# Variants of a minibinder against a Micrococcales flavin reductase

The starting design was a 78-residue, four-helix minibinder that sat against a flavin reductase from Micrococcales, with the loop after its first helix at the centre of the interface. None of the binders described here was made or assayed, so all structures and binding outcomes are computed predictions.

Target sequence: MTDASPENRETISEIFKEIFGHHPAGVAIITATDEEGPVGLTASSVSSISADPAILGFSLAARRGSAAHIADADTYLVHLLDAENVELAKTFATHGAPRFGDVMNWETLPTGEPLLTDVSRVLRCRTLTQAQAGPALVFTAEVIEAARNDDPGTPLVYHRRAFHSLGEHSYII

Starting binder sequence: SAEEDFEELHDAWTHYYGMLEYVDDFKKLAESEDPEDRRLLEEALRIARAIDASSDPAEKQRLFDELEAVIDRYVARQ

A model of the two together, with the target as the first chain:
């Protein structure tokens, strides 16, 4: 616990960043559409909340750009990434990078959401709740459709400011 | 160093939102040798330190907006 004077010791915020920097996270891309077309962003906050009813959670800044459009969308897609998707993850983590169009494999669903067709596991969602938590908005979302293929890749992990892949050699019996 | 500058920008952003937005931009900005980008980097680092030093939620929000504005200017120059 932090107990020294503020001038000379680590704050809770500094310790929090250190601790969570060492906590591995899965990687997702969230996509939606707005009046100007498809949007998306890379997130590391997606969590499984409940299997029945099917509910996931995530957090966003939600004040401008793709995050604001996703926060306002009726429905959106949550793409859970594997290691072969790392270039997609980087693209949706780079402001202004070319997205959609002819630079990636994607299609518009009949319901309007942009589906990244190279991703094996995708959840179509609608927001159940949202709440302010400090500077972030925290969402819970109902999963209203789900798709996967039978050939999943190895998991993509974010840890210590970098992307990592799990593999058969990292498996612990 | 460029690695330390990236780490400072990365951590000031990602641990508040659960988003990886701007992570690659922070890395490229920290590594740039362009004189205008170096000025933007110094501004971004000052804002990141101010975010960490503030205990006022409204001030933190304004500082996050300022950090985003710096990155928007960097991206517009690319």
């Amino acid at each position: 616990m932090t107990d020294a004077s503020p001038e000379n010791r680590e704050t809770i915020s500094e310790i929090f960043k250190e601790i969570f920097g060492h906590h591995p996270a899965g990687v997702a891309i969230i996509t939606a559409t707005d009046e100007e077309g498809p949007v998306g962003l890379t997130a590391s906050s997606v969590s499984s909340i409940s299997a029945d009813p099917a509910i996931l959670g995530f957090s966003l800044a939600a004040r401008r750009g793709s995050a604001a459009h996703i926060a306002d969308a009726d429905t959106y897609l949550v793409h859970l990434l594997d290691a072969e998707n790392v270039e997609l993850a980087k693209t949706f983590a780079t402001h202004g990078a070319p997205r959609f169009g002819d630079v990636m494999n994607w299609e518009t669903l009949p319901t309007g959401e942009p589906l990244l067709t190279d991703v094996s596991r995708v959840l179509r969602c609608r927001t159940l709740t949202q709440a302010q938590a400090g500077p972030a908005l925290v969402f819970t979302a109902e999963v209203i459709e789900a798709a996967r293929n039978d050939d999943p890749g190895t998991p993509l992990v974010y840890h210590r400011r970098a992307f990592h892949s799990l593999g058969e050699h990292s498996y612990i019996i | 160093s460029a690695e330390e500058d990236f780490e400072e920008l990365h951590d000031a952003w990602t641990h508040y939102y659960g988003m990886l937005e701007y992570v690659d931009d922070f890395k490229k900005l920290a590594e740039s040798e362009d004189p205008e980008d170096r000025r933007l980097l110094e501004e971004a680092l000052r804002i990141a330190r101010a975010i960490d030093a503030s205990s006022d939620p409204a001030e933190k929000q304004r500082l996050f907006d300022e950090l985003e504005a710096v990155i928007d200017r960097y991206v517009a120059r690319q």

The central loop was held by main-chain hydrogen bonds, from binder G18 to target S44 and S45, from binder L20 to target T42, and from binder Y22 and the adjoining V23 to target A93. Around it, helix 1 lay against target K17, F20, P135, Y158 and R161, and the beginning of helix 2 met target T94 and H95. Helix 4 offered acidic side chains to target R63 and R64.

Each step edited the parent sequence, meaning the best design up to that point, and was compared with it. All edits refer to binder residues.

1. Following H10E and D11W, the binder was predicted to bind the target far more weakly. In the parent, binder H10 hydrogen-bonded to target Y158 and lay against Y158 and R161, while binder D11 formed a salt bridge with that arginine. The variant could not be placed reliably, so it had no new contacts to inspect. Losing the ring, losing the aspartate or adding a bulky indole could each have been responsible. Neither edit was kept.

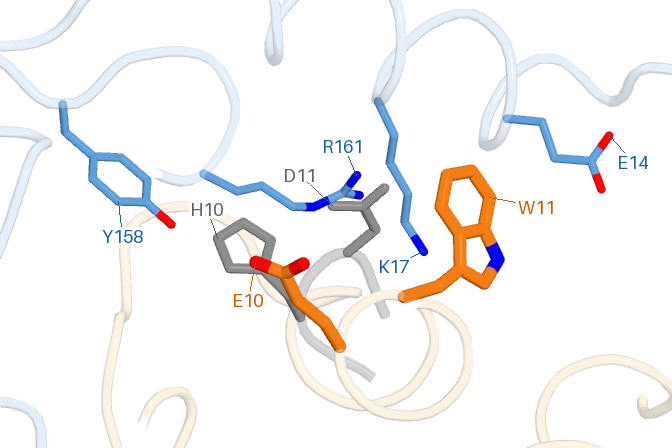
H10E and D11W near target K17, Y158 and R161, with the old side chains in gray, the new ones in orange and the target's residues in blue. These views use one predicted model apiece and draw its polar contacts as dashes; a bond that most other predictions lack is treated as absent in the text.

2. For the binder carrying M19E, the modelled association with the target was on par with the parent sequence. The methionine, in the central loop, had touched target L60, A61 and A67. Glutamate gave up A67, kept the others and hydrogen-bonded to the A61 backbone. Nearby, binder E21 gained a hydrogen bond to target H95 and a salt bridge with target R99. These polar gains may have offset the lost nonpolar contact, and the parent stayed as it was.

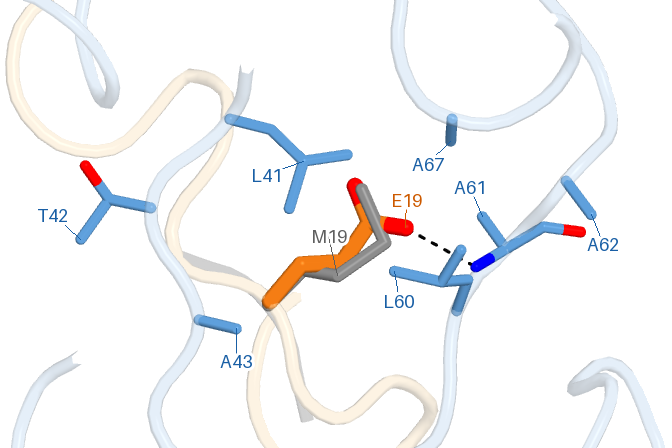
M19E with target L41, L60, A61 and A67.

3. Checked in silico, F64Y with V75H looked like a wash. Both positions lay on helix 4. The tyrosine rested on target P135 as the phenylalanine had, consistent with either ring suiting a proline. The histidine kept the valine's contact with target H95 and added a hydrogen bond to its backbone, while binder D24 lost its packing against target T94. The extra bond brought no net benefit, and the pair was set aside.

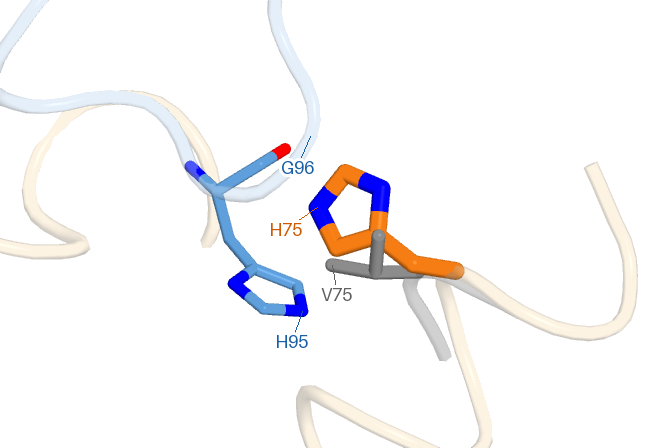
V75H beside target H95 and G96.

4. For E7Q, the predicted outcome was essentially no change in affinity. Binder E7, on helix 1, had leaned on target R161 and formed a salt bridge with it. Glutamine, similar in shape but neutral, preserved only the packing. That charge pair therefore seemed dispensable, perhaps because binder D11 also engaged the arginine. The parent retained E7.

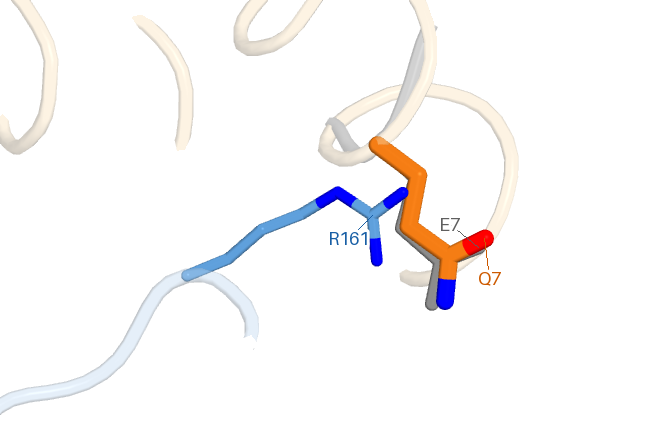
E7Q next to target R161.

5. Following D65Y, the binder was expected to bind about as strongly as before. The helix 4 aspartate had made salt bridges with target R63 and R64. Tyrosine simply lay against R63, and binder Q61 lost its own contact with that residue. Charge pairs near solvent often return little more than they cost in lost hydration, which may be why these could go. The edit was not carried forward.

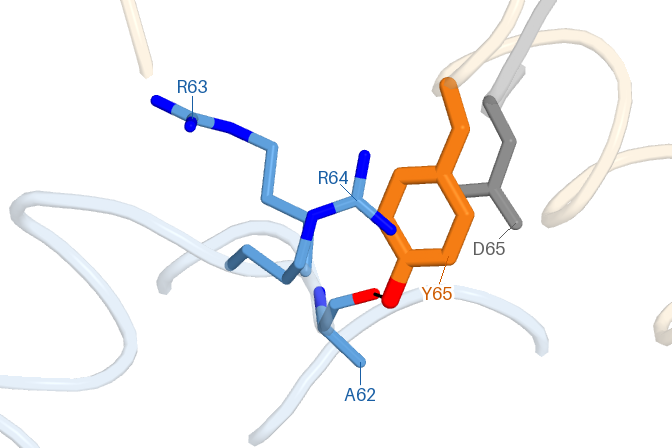
D65Y with target A62, R63 and R64.

6. For the binder carrying H15Q and L20E, the computed association was strongly disfavored relative to the parent sequence. Binder H15, on helix 1, had rested against target K17 and F20. Binder L20 had nestled among target T42, S44, Y158 and F163, with its backbone bonded to T42. No trustworthy complex emerged for the variant. Putting a carboxylate into that partly aromatic site was a plausible cause, although the effect of H15Q could not be separated from it. Both edits were dropped.

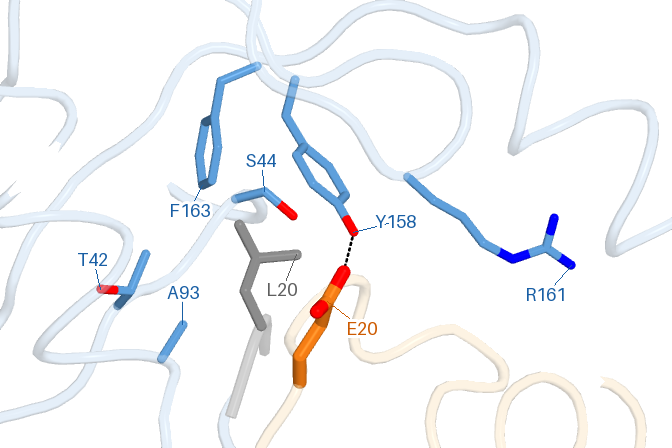
L20E among target T42, S44, Y158 and F163.

7. Modelled on its own, L20Y looked like a downgrade. Here the loop leucine that contacted target T42, S44, Y158 and F163 was the only residue changed, and that was enough to leave the binder's placement uncertain. Tyrosine is longer, more rigid and polar at its tip, so I would infer a poor fit to the leucine's site, though there were no reliable contacts to confirm it. Leucine stayed.

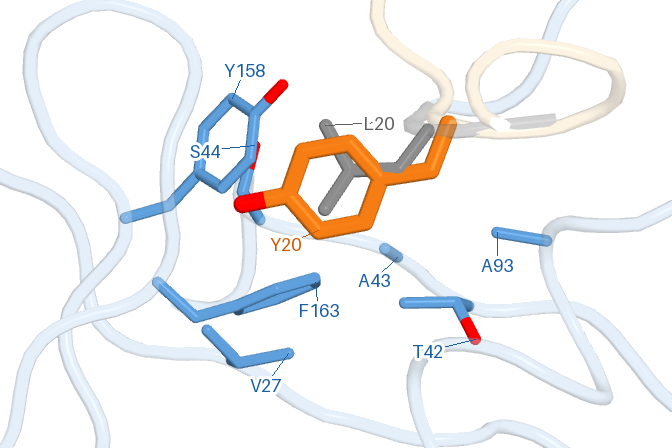
L20Y with target T42, A43, S44, Y158 and F163.

8. For D25S with F64K, the prediction was a loss of affinity. Binder D25, on helix 2, had touched target T94 and H95 and hydrogen-bonded to the H95 backbone, while binder F64 had covered target P135. The variant settled into no dependable arrangement. Serine may have served the H95 loop poorly, or lysine may have been a poor substitute for a ring against proline. The parent took neither edit.

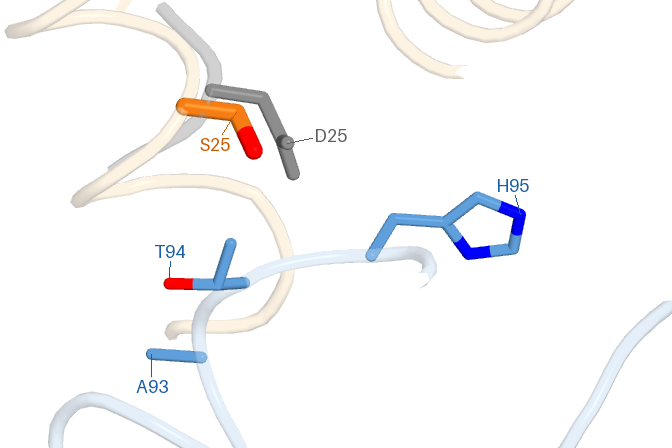
D25S beside target A93, T94 and H95.

9. Following Y22W, predicted binding was about as strong as before. The tryptophan kept this loop position's main-chain bond to target A93 and its contact with target H95, and it added a hydrogen bond to H95. Meanwhile, binder D24 lost its hydrogen bond to target T94. There was apparently room for a larger ring but no advantage in it, so tyrosine remained.

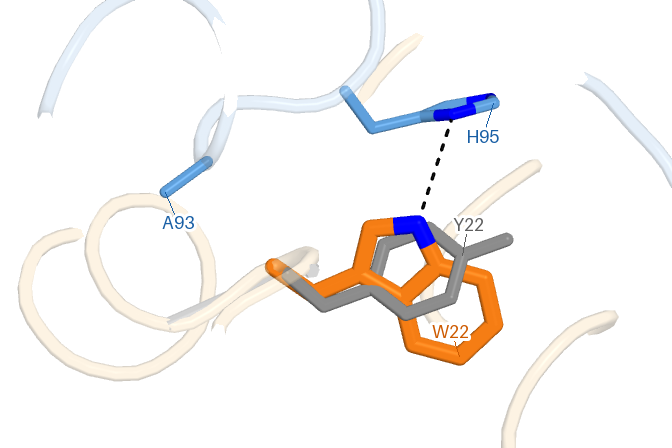
Y22W next to target A93 and H95.

10. For the binder carrying Y17F and D24E, the predicted association was strongly favored over the parent sequence. At the end of helix 1, F17 kept the tyrosine's backbone hydrogen bond to target S59 and its contacts with target A61, P135 and A136, and it also reached target L60. On helix 2, E24 gave up the aspartate's hydrogen bond to target T94 but lay along target K90, A93 and T94, making a main-chain bond to A93. Elsewhere, binder M19 gained contact with target L41, and binder Y16 lost its hydrogen bond to target S13. Removing the hydroxyl may have let the ring settle into nonpolar surroundings, and the longer acid may have fitted its site better, but neither edit was tried alone. This variant became the parent sequence.

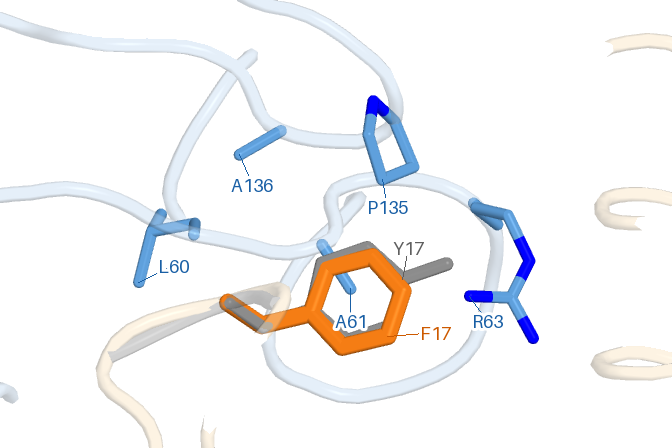
Y17F among target L60, A61, P135 and A136.

11. Checked computationally, H10F looked like an even trade. Phenylalanine lay against target Y158 and R161 as the histidine had, but could not hydrogen-bond to Y158. The main-chain bond from binder Y22 to target A93 also disappeared. The tolerance suggested that a ring filling this space could do the job without the polar bond. H10 was retained.

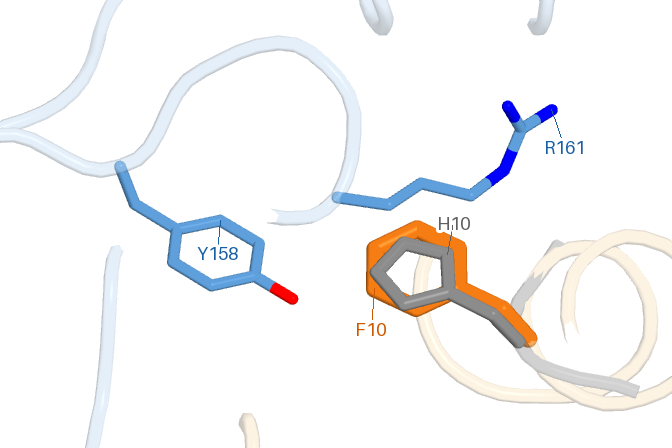
H10F with target Y158 and R161.

12. For V23E, the computed outcome was a loss of affinity. At the start of helix 2, glutamate kept the main-chain bond to target A93 and added a hydrogen bond to target Y158, and binder D11 and H15 made new contacts with target K17. However, binder H10 lost its bond to Y158, binder M19 left target L41, and binder Y22 lost its bond to A93. The H10 and Y22 bonds had gone without penalty in step 11, so the likelier costs were partly burying a charge and disturbing M19. The edit was rejected.

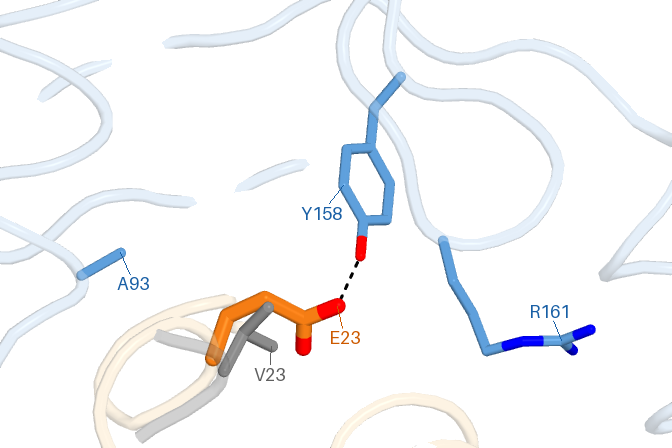
V23E near target A93, Y158 and R161.

13. Following Q61M, the binder was predicted to hold the target about as well as before. On helix 4, methionine touched target R63 and P135, just as glutamine had. The more hydrophobic side chain found no new partner, and the parent sequence was unchanged.

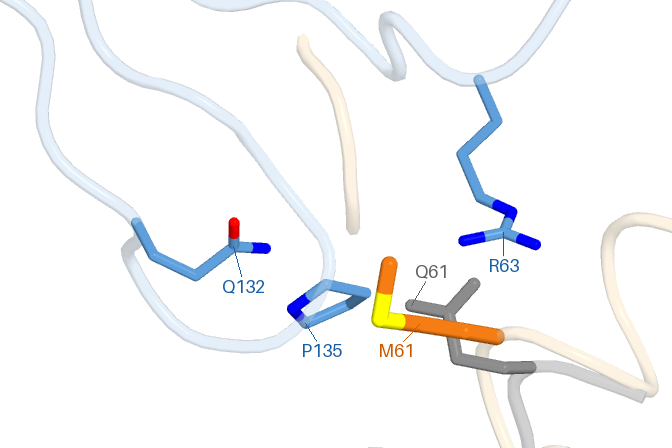
Q61M with target R63, Q132 and P135.

14. For the binder carrying E7A and E68I, the modelled association was level with the parent sequence. Alanine on helix 1 still touched target R161, and isoleucine on helix 4 still touched target R64, but the glutamates' salt bridges to those arginines were gone. Together with steps 4 and 5, this suggested that these flanking charge pairs contributed little. Neither edit was adopted.

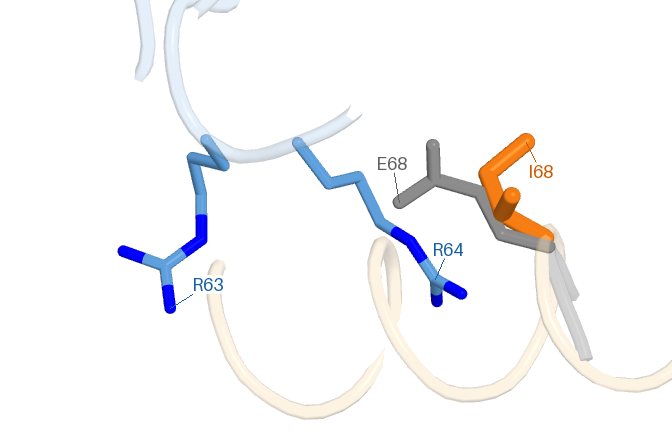
E68I beside target R63 and R64.

15. In silico, L20F looked like a step down. The ring kept the leucine's neighbours, target T42, S44, Y158 and F163, and added A43, but the main-chain bond to T42 was lost. Binder G18 also lost its hydrogen bonds to target S45, and binder D65 switched its salt bridge from target R63 to R64. The extra bulk probably pushed the loop out of its backbone pairing, which would also fit the result with tyrosine. The parent kept L20.

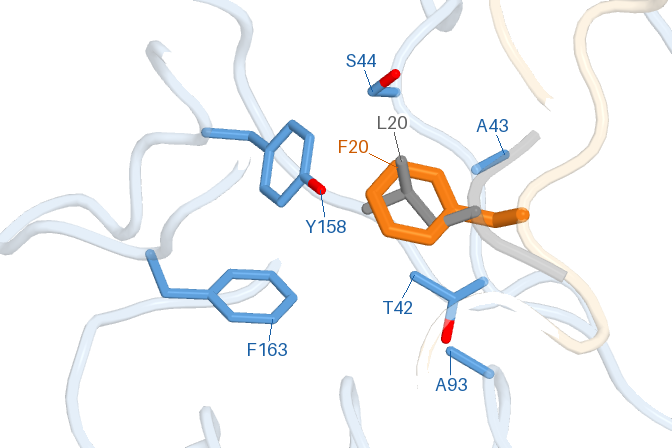
L20F among target T42, A43, S44, Y158 and F163.

16. For D25T, the predicted outcome was a gain of affinity. Threonine preserved the hydrogen bond to the backbone of target H95, although it lacked the aspartate's packing against T94 and H95. Binder G18 gained a backbone hydrogen bond to target S44, while binder Y22 lost its bond to target A93. These contacts did not clearly explain the gain. A neutral, branched side chain may have been easier to accommodate here; the serine of step 8 was no test of this, since it came with F64K. D25T joined Y17F and D24E in the parent sequence.

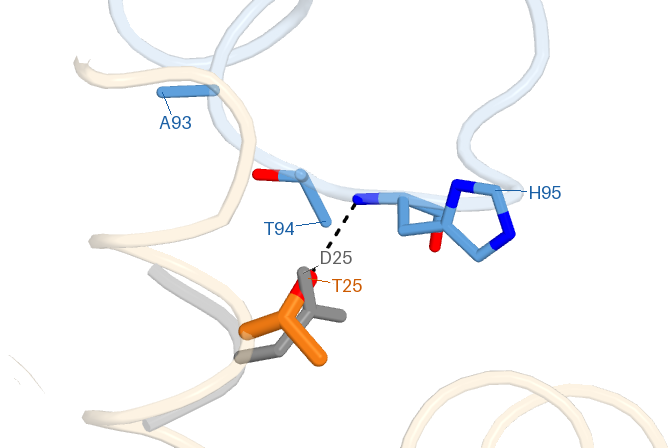
D25T with target A93, T94 and H95.

17. Following H10A, the binder was predicted to bind far more weakly. The histidine had bonded to target Y158 and lain against Y158 and R161, whereas alanine made no lasting contact with the target. Set beside the neutral H10F result, this pointed to ring packing as the main contribution of the position. It also suggested that losing the ring could have been enough to account for step 1. The edit was discarded.

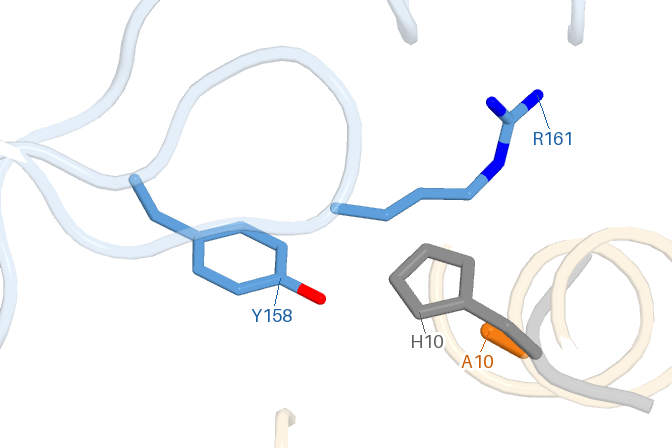
H10A next to target Y158 and R161.

18. For the binder carrying M19N and E24D, the computed association was disfavored relative to the parent sequence. Binder M19 had spanned target L41, L60, A61 and A67, but the shorter, polar asparagine touched only target A43. Aspartate at binder position 24 kept its contacts with target A93 and T94 and regained the hydrogen bond to T94, yet no longer reached target K90. Binder G18 lost the additional bond to target S44. Vacating the methionine's site was a plausible cost, since the tolerated glutamate of step 2 had still reached L60 and A61, but the shortened acid may also have mattered. Neither edit was kept.

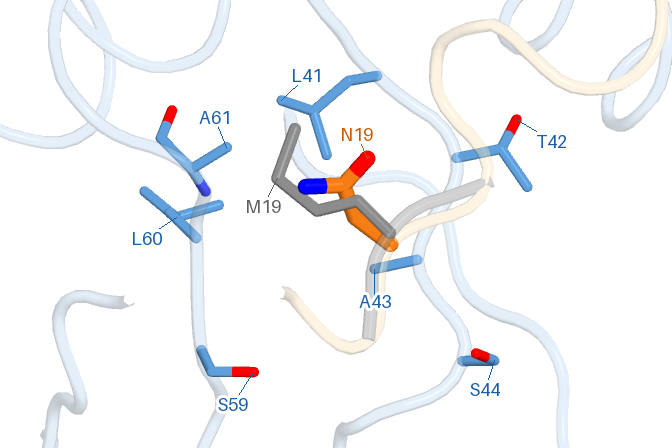
M19N with target L41, A43, L60 and A61.

The best design overall was the one from step 16, carrying Y17F, D24E and D25T. It was predicted to bind far better than the start, and its interface was modelled with confidence.

Final binder sequence: SAEEDFEELHDAWTHYFGMLEYVETFKKLAESEDPEDRRLLEEALRIARAIDASSDPAEKQRLFDELEAVIDRYVARQ

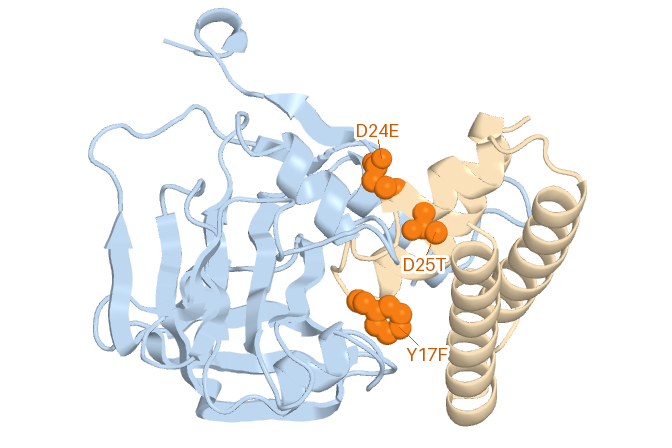
The whole final complex, with the target in pale blue, the binder in pale orange and the side chains changed by Y17F, D24E and D25T as orange spheres.

Taken together, the predictions favored a binder whose residues 17 to 25 lay close enough for backbone hydrogen bonds to target T42, S44, S45, S59 and A93. Within that stretch, binder position 20 preferred leucine to either aromatic residue tried. Position 19 appeared to need a side chain long enough to reach target L60 and A61, and position 23 did better with valine than with glutamate. Phenylalanine at 17 and glutamate at 24 were favored as a pair, and threonine was favored over aspartate at 25. Outside that stretch, binder position 10 called for a ring, histidine or phenylalanine, against target Y158 and R161.

The predictions argued against trimming position 10 to alanine, enlarging position 20 or putting an acid at 23. They were largely indifferent to the salt bridges from binder positions 7, 65 and 68, and to added hydrogen bonds with target H95. What they appeared to reward was side chains that filled the central sites while leaving the loop's backbone seated on the target.